Mutating an antibody Fv against a polyketide cyclase

The target was a polyketide cyclase from Oxalobacteraceae, possibly a single domain of the full protein.

Target sequence: MSDTTTLKETATAFLRLTAGGQVDDAFARYAAPGFRHHNPYFAADVATLRAAMKENAVRFPHMVYEVQRAIAEGPLVAVHARAVMEEGGMELATVHILRFEEGRIAEMWDIAQAAPVPMANRDGMF

Starting Fv: VH: EVQLQQSGPVLVKPGASVKISCKASGYTFTRHFMHWVRQSNGKSLEWIGRIFPEEGHTSYKHNFKDKASLTVDKSSSTAYMELHSLTSEDSAVYYCARDEFAYWGQGTTLTVSS VL: QAVVTQESALTTSPGETVTLTCRSSTGAGGGLIYTNWVQEKPDHLFTGLIAGFGSRNPGVPARFSGSLIGDKAALTITGAQTEDEAIYFCALLHNDEFVFGGGTKLTVL

Predicted starting complex, target first:
């Protein structure tokens, strides 16, 4: 069994690679066969999600993806991150939840929240 | 400079099929979705579908998946939409658009008349 | 099925700030972050202004910005110009399909 430190490192490496446009490399290195995703705005087939990730990286080559924290429990890792696609765009708080099987990512959920403008909470989202 | 050059206007009879082309230049064709959208007279824009040229992966709006077939020719940087079993309801201007929906072709007018 | 609603028409003046809105019948939340904004000028000249996540497409003037306001997506033109007179469509991603709104006719007088 992989320890939680290894799972957190694998989760953040996968997300950084996909955010940076190395989608095929990320999936080849870290994804399990039968990888499933739960983004409610895309069809369930992984090919649709992977194509969208590739296009996103080409469209937003200066995307900021900053991991804030990662939390692991058993086979699950939650990664909290700050994302900005380009200067002047929305600041997003994201959470990706990754389920591991045999040290590889088998399942992914994602959640995103856009920063309100103006923001009443002076402590921000992070 | 990104350019999308579409094939010329088409007049056909009901029941026919047509193939509309969209030749892309000024960017890496394989790395961007190509979308297809139509605007019927007196109607809003309708999204038809998209194709990712690198792998040929397609997604279609539900009501168009039996109407439209999207393909690409990577060697000529050209996207194609074939429309099947045409009726007068399919008369519209059809556009290709790169990405969600940054750059548009000039449009192709399709007239289906009996 | 999703219905996307926009103001049918708005009027502004040169130099003014105007905000166009786009609402989905499926409600507010994360789905609105994927809203795109498209400008149609006379003779069916279409240009994408805002990609998802409020991101301005290359070459689009800085006066255009995309945001979320409450349960709506918003396109704000800060310092409107006469050349901004156009029809503006939003499109959002719902169930792996893009759905366009009916368009807002913006008049700049």
């Amino acid at each position: 069994m992989s320890d939680t430190t290894t799972l957190k490192e694998t989760a953040t490496a996968f997300l950084r690679l996909t955010a940076g446009g190395q989608v095929d490399d990320a999936f080849a290195r870290y994804a399990a066969p039968g990888f499933r995703h739960h983004n409610p705005y895309f069809a369930a087939d992984v090919a649709t999600l992977r194509a969208a990730m590739k296009e996103n990286a080409v469209r937003f080559p200066h995307m900021v993806y900053e991991v804030q924290r990662a939390i692991a429990e058993g086979p699950l890792v939650a990664v909290h991150a700050r994302a900005v696609m380009e200067e002047g765009g929305m600041e997003l708080a994201t959470v990706h939840i990754l389920r591991f099987e045999e040290g590889r990512i088998a399942e992914m959920w994602d959640i995103a929240q856009a920063a309100p403008v103006p923001m009443a909470n002076r402590d921000g989202m992070f | 400079e990104v350019q999308l050059q579409q094939s010329g206007p088409v007049l056909v009879k009901p029941g026919a099929s047509v193939k509309i082309s969209c030749k892309a230049s000024g960017y890496t064709f394989t790395r961007h979705f190509m979308h297809w959208v139509r605007q019927s007279n007196g109607k809003s824009l309708e999204w038809i579908g998209r194709i990712f040229p690198e792998e040929g992966h397609t997604s279609y709006k539900h009501n168009f998946k039996d109407k439209a077939s999207l393909t690409v020719d990577k060697s000529s940087s050209t996207a194609y939409m074939e429309l099947h079993s045409l009726t007068s309801e399919d008369s519209a201007v059809y556009y290709c658009a790169r990405d969600e929906f940054a750059y548009w072709g000039q449009g192709t007018t399709l007239t289906v008349s009996s | 099925q999703a219905v996307v609603t926009q103001e049918s028409a708005l009027t502004t003046s040169p130099g003014e700030t105007v905000t166009l809105t786009c609402r989905s019948s499926t409600g507010a939340g994360g789905g609105l972050i994927y809203t795109n904004w498209v400008q149609e000028k006379p003779d069916h000249l279409f240009t994408g202004l805002i990609a998802g996540f409020g991101s301005r497409n290359p070459g689009v003037p800085a006066r255009f910005s995309g945001s979320l306001i409450g349960d709506k997506a918003a396109l704000t033109i800060t310092g409107a110009q006469t050349e901004d007179e156009a029809i503006y469509f939003c499109a959002l991603l719902h169930n792996d399909e893009f759905v366009f709104g009916g368009g807002t006719k913006l008049t700049v007088l």

The site included a helical stretch carrying Ala47, Thr48, Ala51, Lys54, Glu55, Val58 and Arg59, and a loop with Tyr41 and Phe42. It also covered a largely nonpolar patch formed by Phe60, Met85 and Met90 in loops and Leu92, Ala112 and Ala114 in strands. Binder residues carry H: for the heavy chain or L: for the light chain, and target residues have no prefix. Numbering runs sequentially along each chain. All structures and binding effects here are computed estimates that would need testing by experiment.

Round 1 tried L:N95D in CDR-L3, where the asparagine only grazed Pro40 and Tyr41. The mutation was predicted to leave binding unchanged, and the starting design stayed. The aspartate made equally faint contact, which suggested that the position was too peripheral for the added charge to matter.

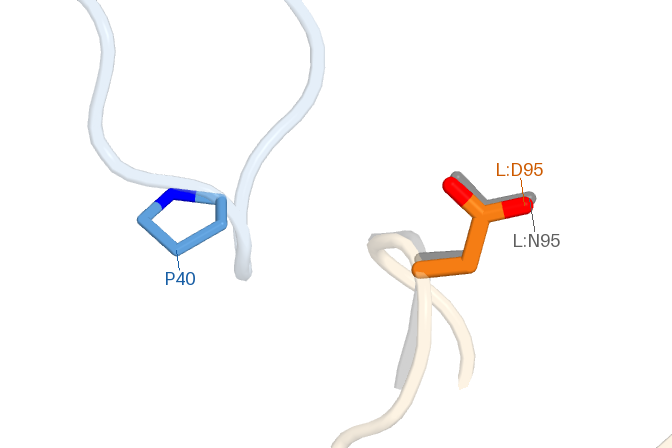
L:N95D near Pro40, with the old side chain in gray, the new one in orange and the target in blue. Only one of the repeated predictions is pictured each time, with dashes for its possible hydrogen bonds; the discussion ignores those that don't recur across predictions.

Round 2 tried L:I33T in CDR-L1, where the isoleucine rested against Met90. The binder ended up with worse predicted binding than the starting design, and the mutation was dropped. The threonine only brushed Tyr41, and framework residue L:Leu68 also lost contact with Met90. A smaller, more polar side chain probably covered this nonpolar surface less well.

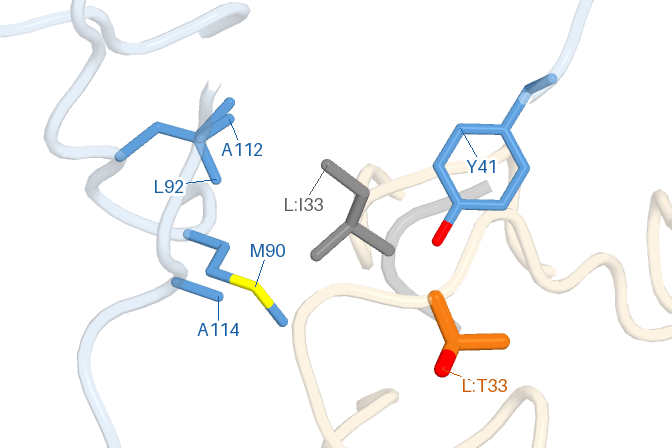
L:I33T with Tyr41, Met90, Leu92, Ala112 and Ala114.

Round 3 tried L:G30W in CDR-L1, at a glycine just within reach of Tyr41 and Ala112. The variant's predicted affinity stayed level with the starting design, which was retained. The tryptophan packed against both residues, and other contacts formed, but L:Asn57 lost its hydrogen bond to Arg59. There appeared to be room for a large ring, though with no net benefit.

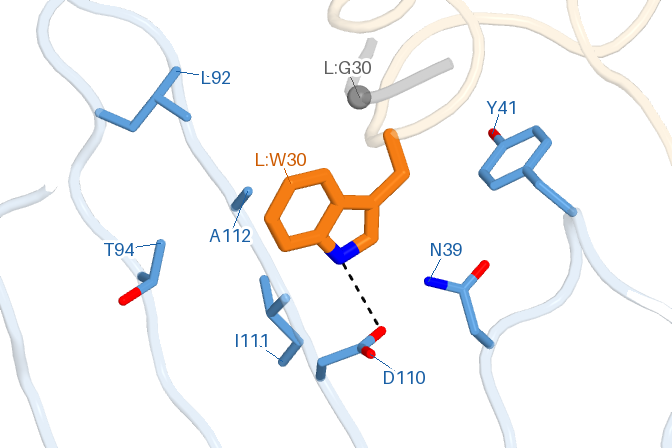
L:G30W with nearby target residues, including Tyr41, Leu92 and Ala112.

Round 4 tried L:G31D/I33F in CDR-L1. The glycine had made a backbone hydrogen bond to Tyr41, and the isoleucine had lain against Met90. The pair was predicted to strengthen binding and was carried forward as the best design so far. L:Asp31 hydrogen-bonded to Tyr41, while L:Phe33 spread over Leu92, Ala112, Gln113 and Ala114, although several contacts with Met90 were lost. The ring's broad coverage of the strands was a plausible cause, but neither mutation was tested alone.

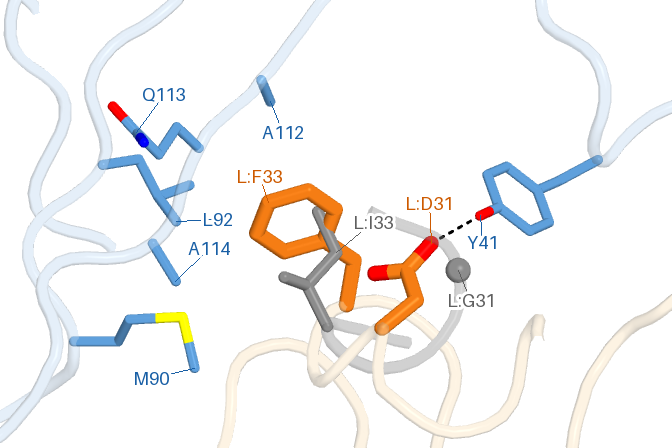
L:G31D/I33F with Tyr41, Met90, Leu92, Ala112, Gln113 and Ala114.

Round 5 tried L:Y34M in CDR-L1, replacing a tyrosine that leaned on Tyr41 and Phe42. In the prediction, the binder bound about as well as the best design so far, and the tyrosine stayed. Methionine held on to Tyr41 but not Phe42, and L:Asp31 added a backbone hydrogen bond to Tyr41. A flexible nonpolar chain apparently could do much of the ring's work.

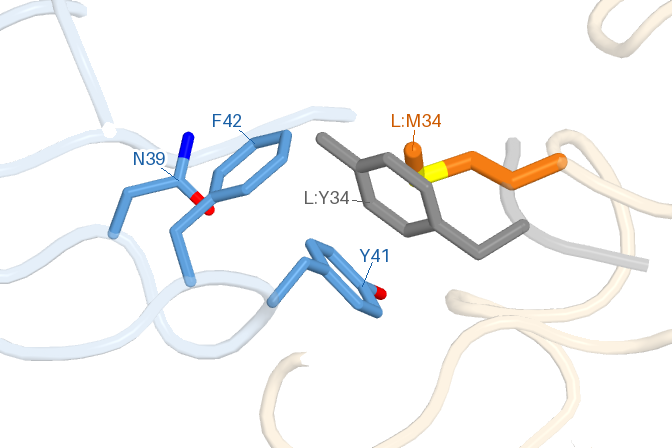
L:Y34M with Asn39, Tyr41 and Phe42.

Round 6 tried H:E100G/L:F53I. The CDR-H3 glutamate had formed a salt bridge with Arg59 while sitting near the like-charged Glu55, and the CDR-L2 phenylalanine had covered Phe60, Met85 and Leu92. Predicted affinity sank far below the best design so far, and the pair was discarded. The glycine had no stable contact, and the isoleucine reached only Met90 and Leu92. Removing bulk at both positions probably left target surface uncovered, though their shares of the loss could not be separated.

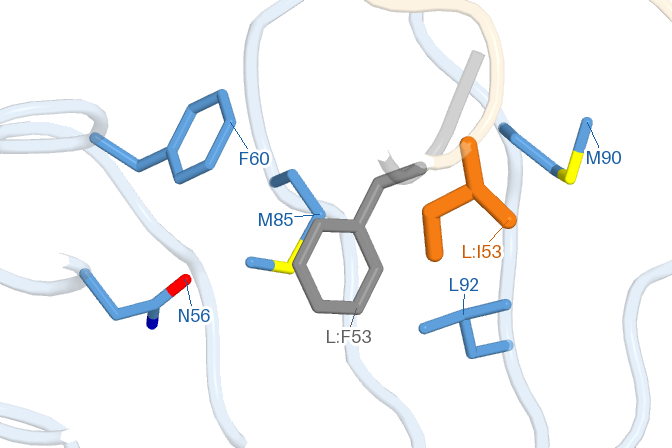
L:F53I with Asn56, Phe60, Met85, Met90 and Leu92.

Round 7 tried H:D99Y/L:S55V. The CDR-H3 aspartate had pressed against Arg59 and the like-charged Glu55, while the CDR-L2 serine had touched Phe60 and hydrogen-bonded to Glu86. The mutations left computed binding essentially unchanged and were not kept. The tyrosine packed against Arg59 and hydrogen-bonded to its backbone, and the valine lay against Phe60 and Glu86. Relief of charge repulsion may have been offset by the loss of the serine's hydrogen bond.

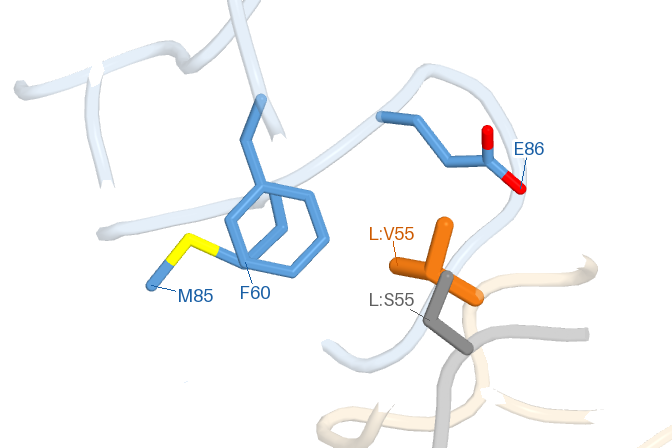
L:S55V with Phe60, Met85 and Glu86.

Round 8 tried H:H57F in CDR-H2, where the histidine at this stage only skimmed Ala47. The binder ended up with far worse predicted binding than the best design so far, so the histidine stayed. The phenylalanine packed against Ala47 and Thr48, and the light chain gained backbone hydrogen bonds. The contacts did not explain the drop.

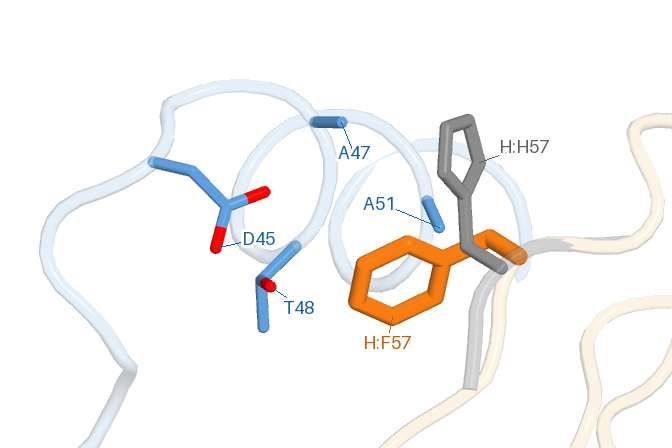
H:H57F with Asp45, Ala47, Thr48 and Ala51.

Round 9 tried H:E100Y, replacing the glutamate that paired with Arg59 close to Glu55. The variant's predicted affinity rose above the best design so far, and it took that place. The tyrosine lay against Glu55, while L:Phe33 gained contact with Tyr41 and L:Phe53 with Met90. Exchanging a repelling charge for a neutral ring was probably worth more than the lost salt bridge.

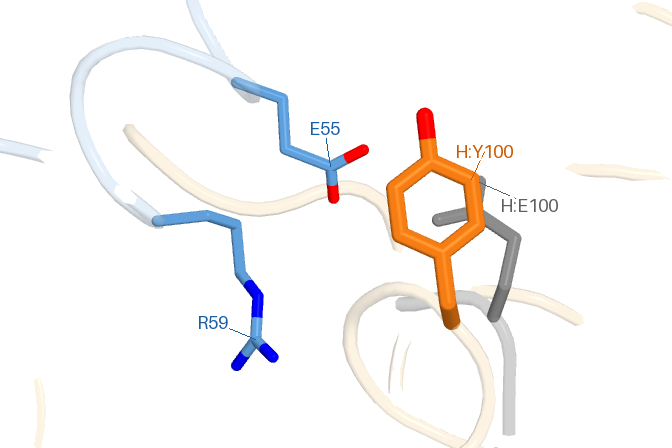
H:E100Y with Glu55 and Arg59.

Round 10 tried H:H32T/L:T35L. The CDR-H1 histidine had rested on Val58, and the CDR-L1 threonine had no lasting contact with the target. The pair strengthened predicted binding and became part of the best design so far. H:Thr32 only grazed Glu55 and Val58, and L:Leu35 stayed off the target. However, H:Arg31 now hydrogen-bonded to the backbone of Gly21 and packed against Lys54 despite their like charges, and H:Asp99 was no longer close to Glu55. The benefit was probably indirect, arising from how the loops settled, and could not be assigned to either mutation.

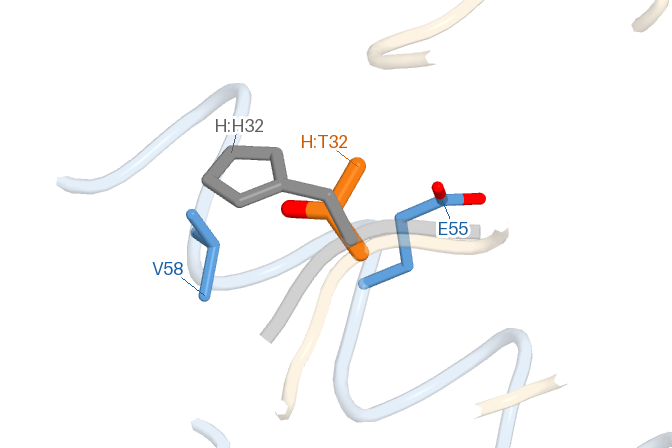
H:H32T with Glu55 and Val58.

Round 11 tried H:T32S/L:L93V. The threonine had lightly touched Glu55 and Val58, and the CDR-L3 leucine had packed against Tyr41 and Phe42. The binder was predicted to bind worse than the best design so far, and both mutations were dropped. The serine just reached Glu55, the valine just reached Tyr41, and H:Arg31 lost its bond to Gly21. Valine was probably too short for the aromatic pair, though the change in CDR-H1 may also have contributed.

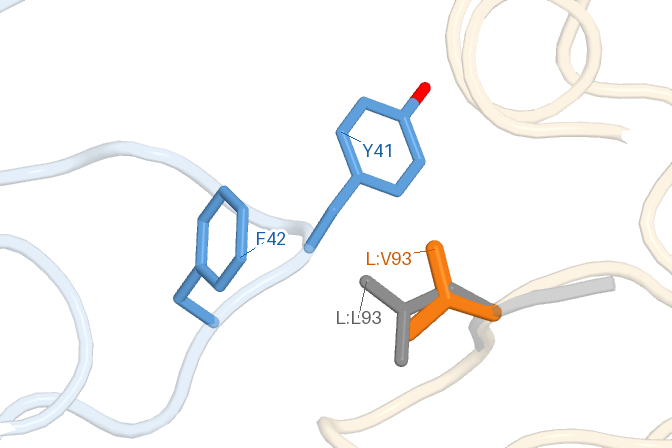
L:L93V with Tyr41 and Phe42.

Round 12 tried H:H57R/L:F33W. By now the histidine hydrogen-bonded to Asp45 and Thr48 and packed against Ala47 and Thr48, while the phenylalanine covered Met90, Leu92, Ala112 and Ala114. Computed affinity fell below the best design so far, which was retained. The tryptophan kept the phenylalanine's partners and added Tyr41, whereas the arginine kept only Ala47. The long arginine may have fitted poorly, but a cost from the larger ring could not be excluded.

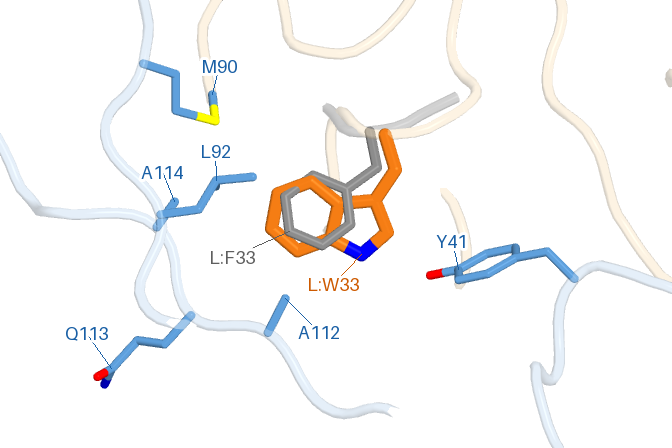
L:F33W with Tyr41, Met90, Leu92, Ala112, Gln113 and Ala114.

Round 13 tried H:F33G/Y100F. The CDR-H1 phenylalanine had lain on Ala51 and Glu55, with a backbone hydrogen bond to the latter, and the tyrosine had contacted Glu55 and Arg59. The pair was predicted to weaken binding greatly relative to the best design so far and was discarded. The glycine kept only the backbone bond, and H:Arg31 let go of Gly21 and Lys54. H:Phe100 still packed widely, against Glu55, Asn56, Arg59 and Phe60. Loss of the H:Phe33 ring therefore seemed the likelier cause, although it was not isolated.

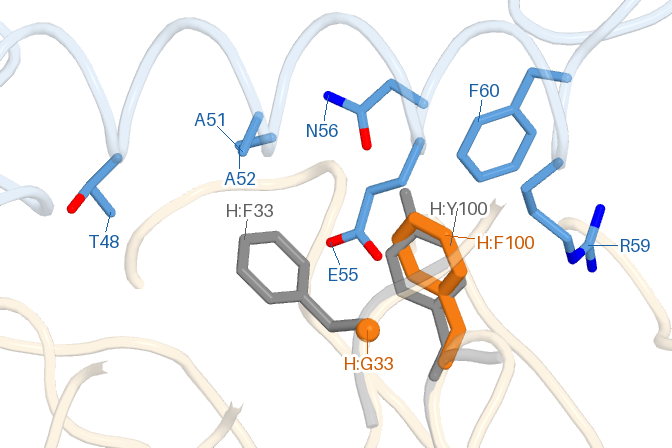
H:F33G/Y100F with target residues including Ala51, Glu55, Asn56, Arg59 and Phe60.

Round 14 tried L:F33L/L93Y. The phenylalanine had spanned Met90, Leu92, Ala112 and Ala114, and the leucine had sat against Tyr41 and Phe42. Modelled binding ended up worse than in the best design so far, and the pair was not kept. L:Leu33 reached only Leu92, while L:Tyr93 retained both aromatic partners. Reduced coverage of the nonpolar patch was a likely reason, though the bulkier tyrosine may also have disturbed its surroundings.

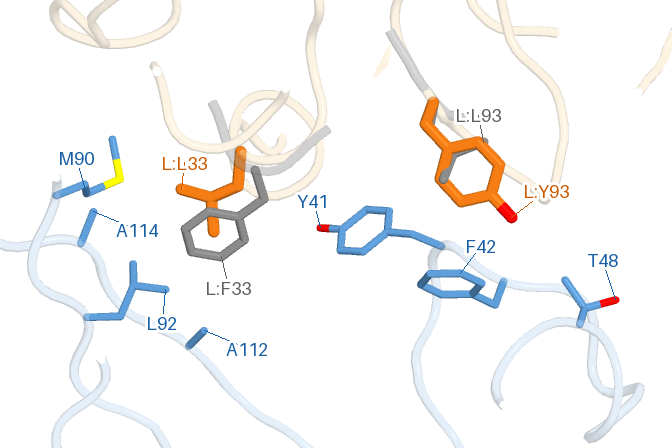
L:F33L/L93Y with target residues including Tyr41, Phe42, Met90, Leu92, Ala112 and Ala114.

Round 15 tried H:H57N, replacing the histidine that hydrogen-bonded to Asp45 and Thr48 and rested on Ala47 and Thr48. Predicted affinity stayed about level with the best design so far, and the histidine remained. The asparagine only brushed Ala47, Thr48 and Ala51, so those hydrogen bonds appeared dispensable. Together with the phenylalanine and arginine variants, this suggested that a compact polar side chain mattered more here than any particular contact.

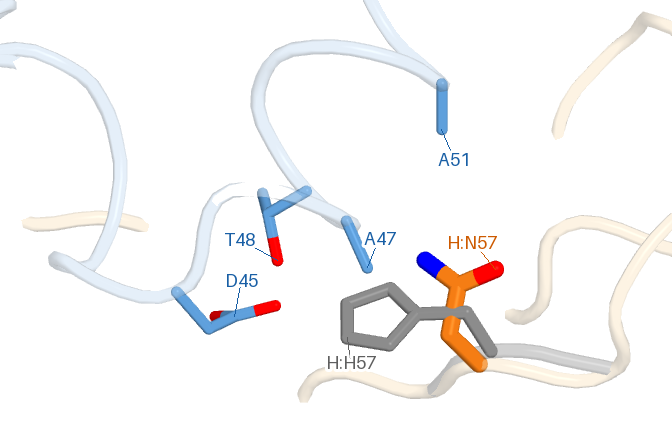
H:H57N with Asp45, Ala47, Thr48 and Ala51.

The best design overall came from round 10 and carried H:H32T/E100Y and L:G31D/I33F/T35L. It was predicted to bind far better than the starting Fv, and its interface was modelled with confidence.

Final Fv: VH: EVQLQQSGPVLVKPGASVKISCKASGYTFTRTFMHWVRQSNGKSLEWIGRIFPEEGHTSYKHNFKDKASLTVDKSSSTAYMELHSLTSEDSAVYYCARDYFAYWGQGTTLTVSS VL: QAVVTQESALTTSPGETVTLTCRSSTGAGGDLFYLNWVQEKPDHLFTGLIAGFGSRNPGVPARFSGSLIGDKAALTITGAQTEDEAIYFCALLHNDEFVFGGGTKLTVL

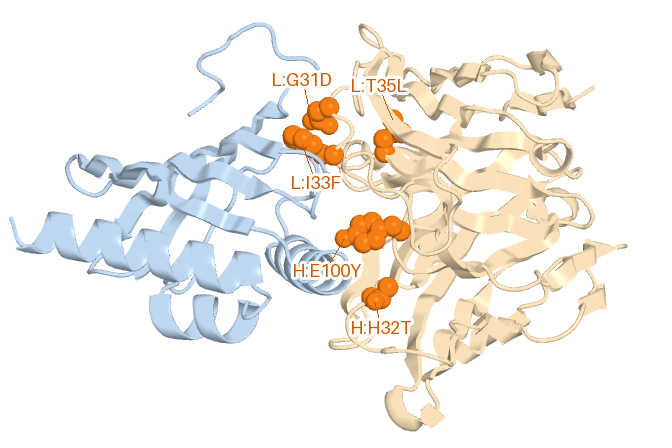
The final complex, with the target in pale blue, the binder in pale orange and the side chains that differ from the start as orange spheres.

On the light chain, the predictions favored aromatic rings over the nonpolar patch: L:Phe33 on Met90, Leu92, Ala112 and Ala114, and L:Phe53 on Phe60, Met85, Met90 and Leu92. The Tyr41 and Phe42 loop was held by nonpolar packing from L:Leu93 and L:Tyr34, the latter replaceable by methionine, with hydrogen bonds to Tyr41 from L:Asp31 and the backbone of L:Asp96.

Along the helix, the predictions favored a ring at H:33 and a neutral tyrosine over glutamate at H:100, next to Glu55. H:Phe52 and H:Glu54, never mutated, supplied packing and a salt bridge at Lys54. Histidine or asparagine suited H:57, and H:Thr32 with L:Leu35 helped as a pair despite little direct contact.

The clearest things to avoid were threonine at L:33 and phenylalanine at H:57. Paired mutations also argued, less directly, against shrinking H:33, H:100, L:33, L:53 or L:93, and against arginine at H:57. Extra contacts alone did not reliably improve predicted binding.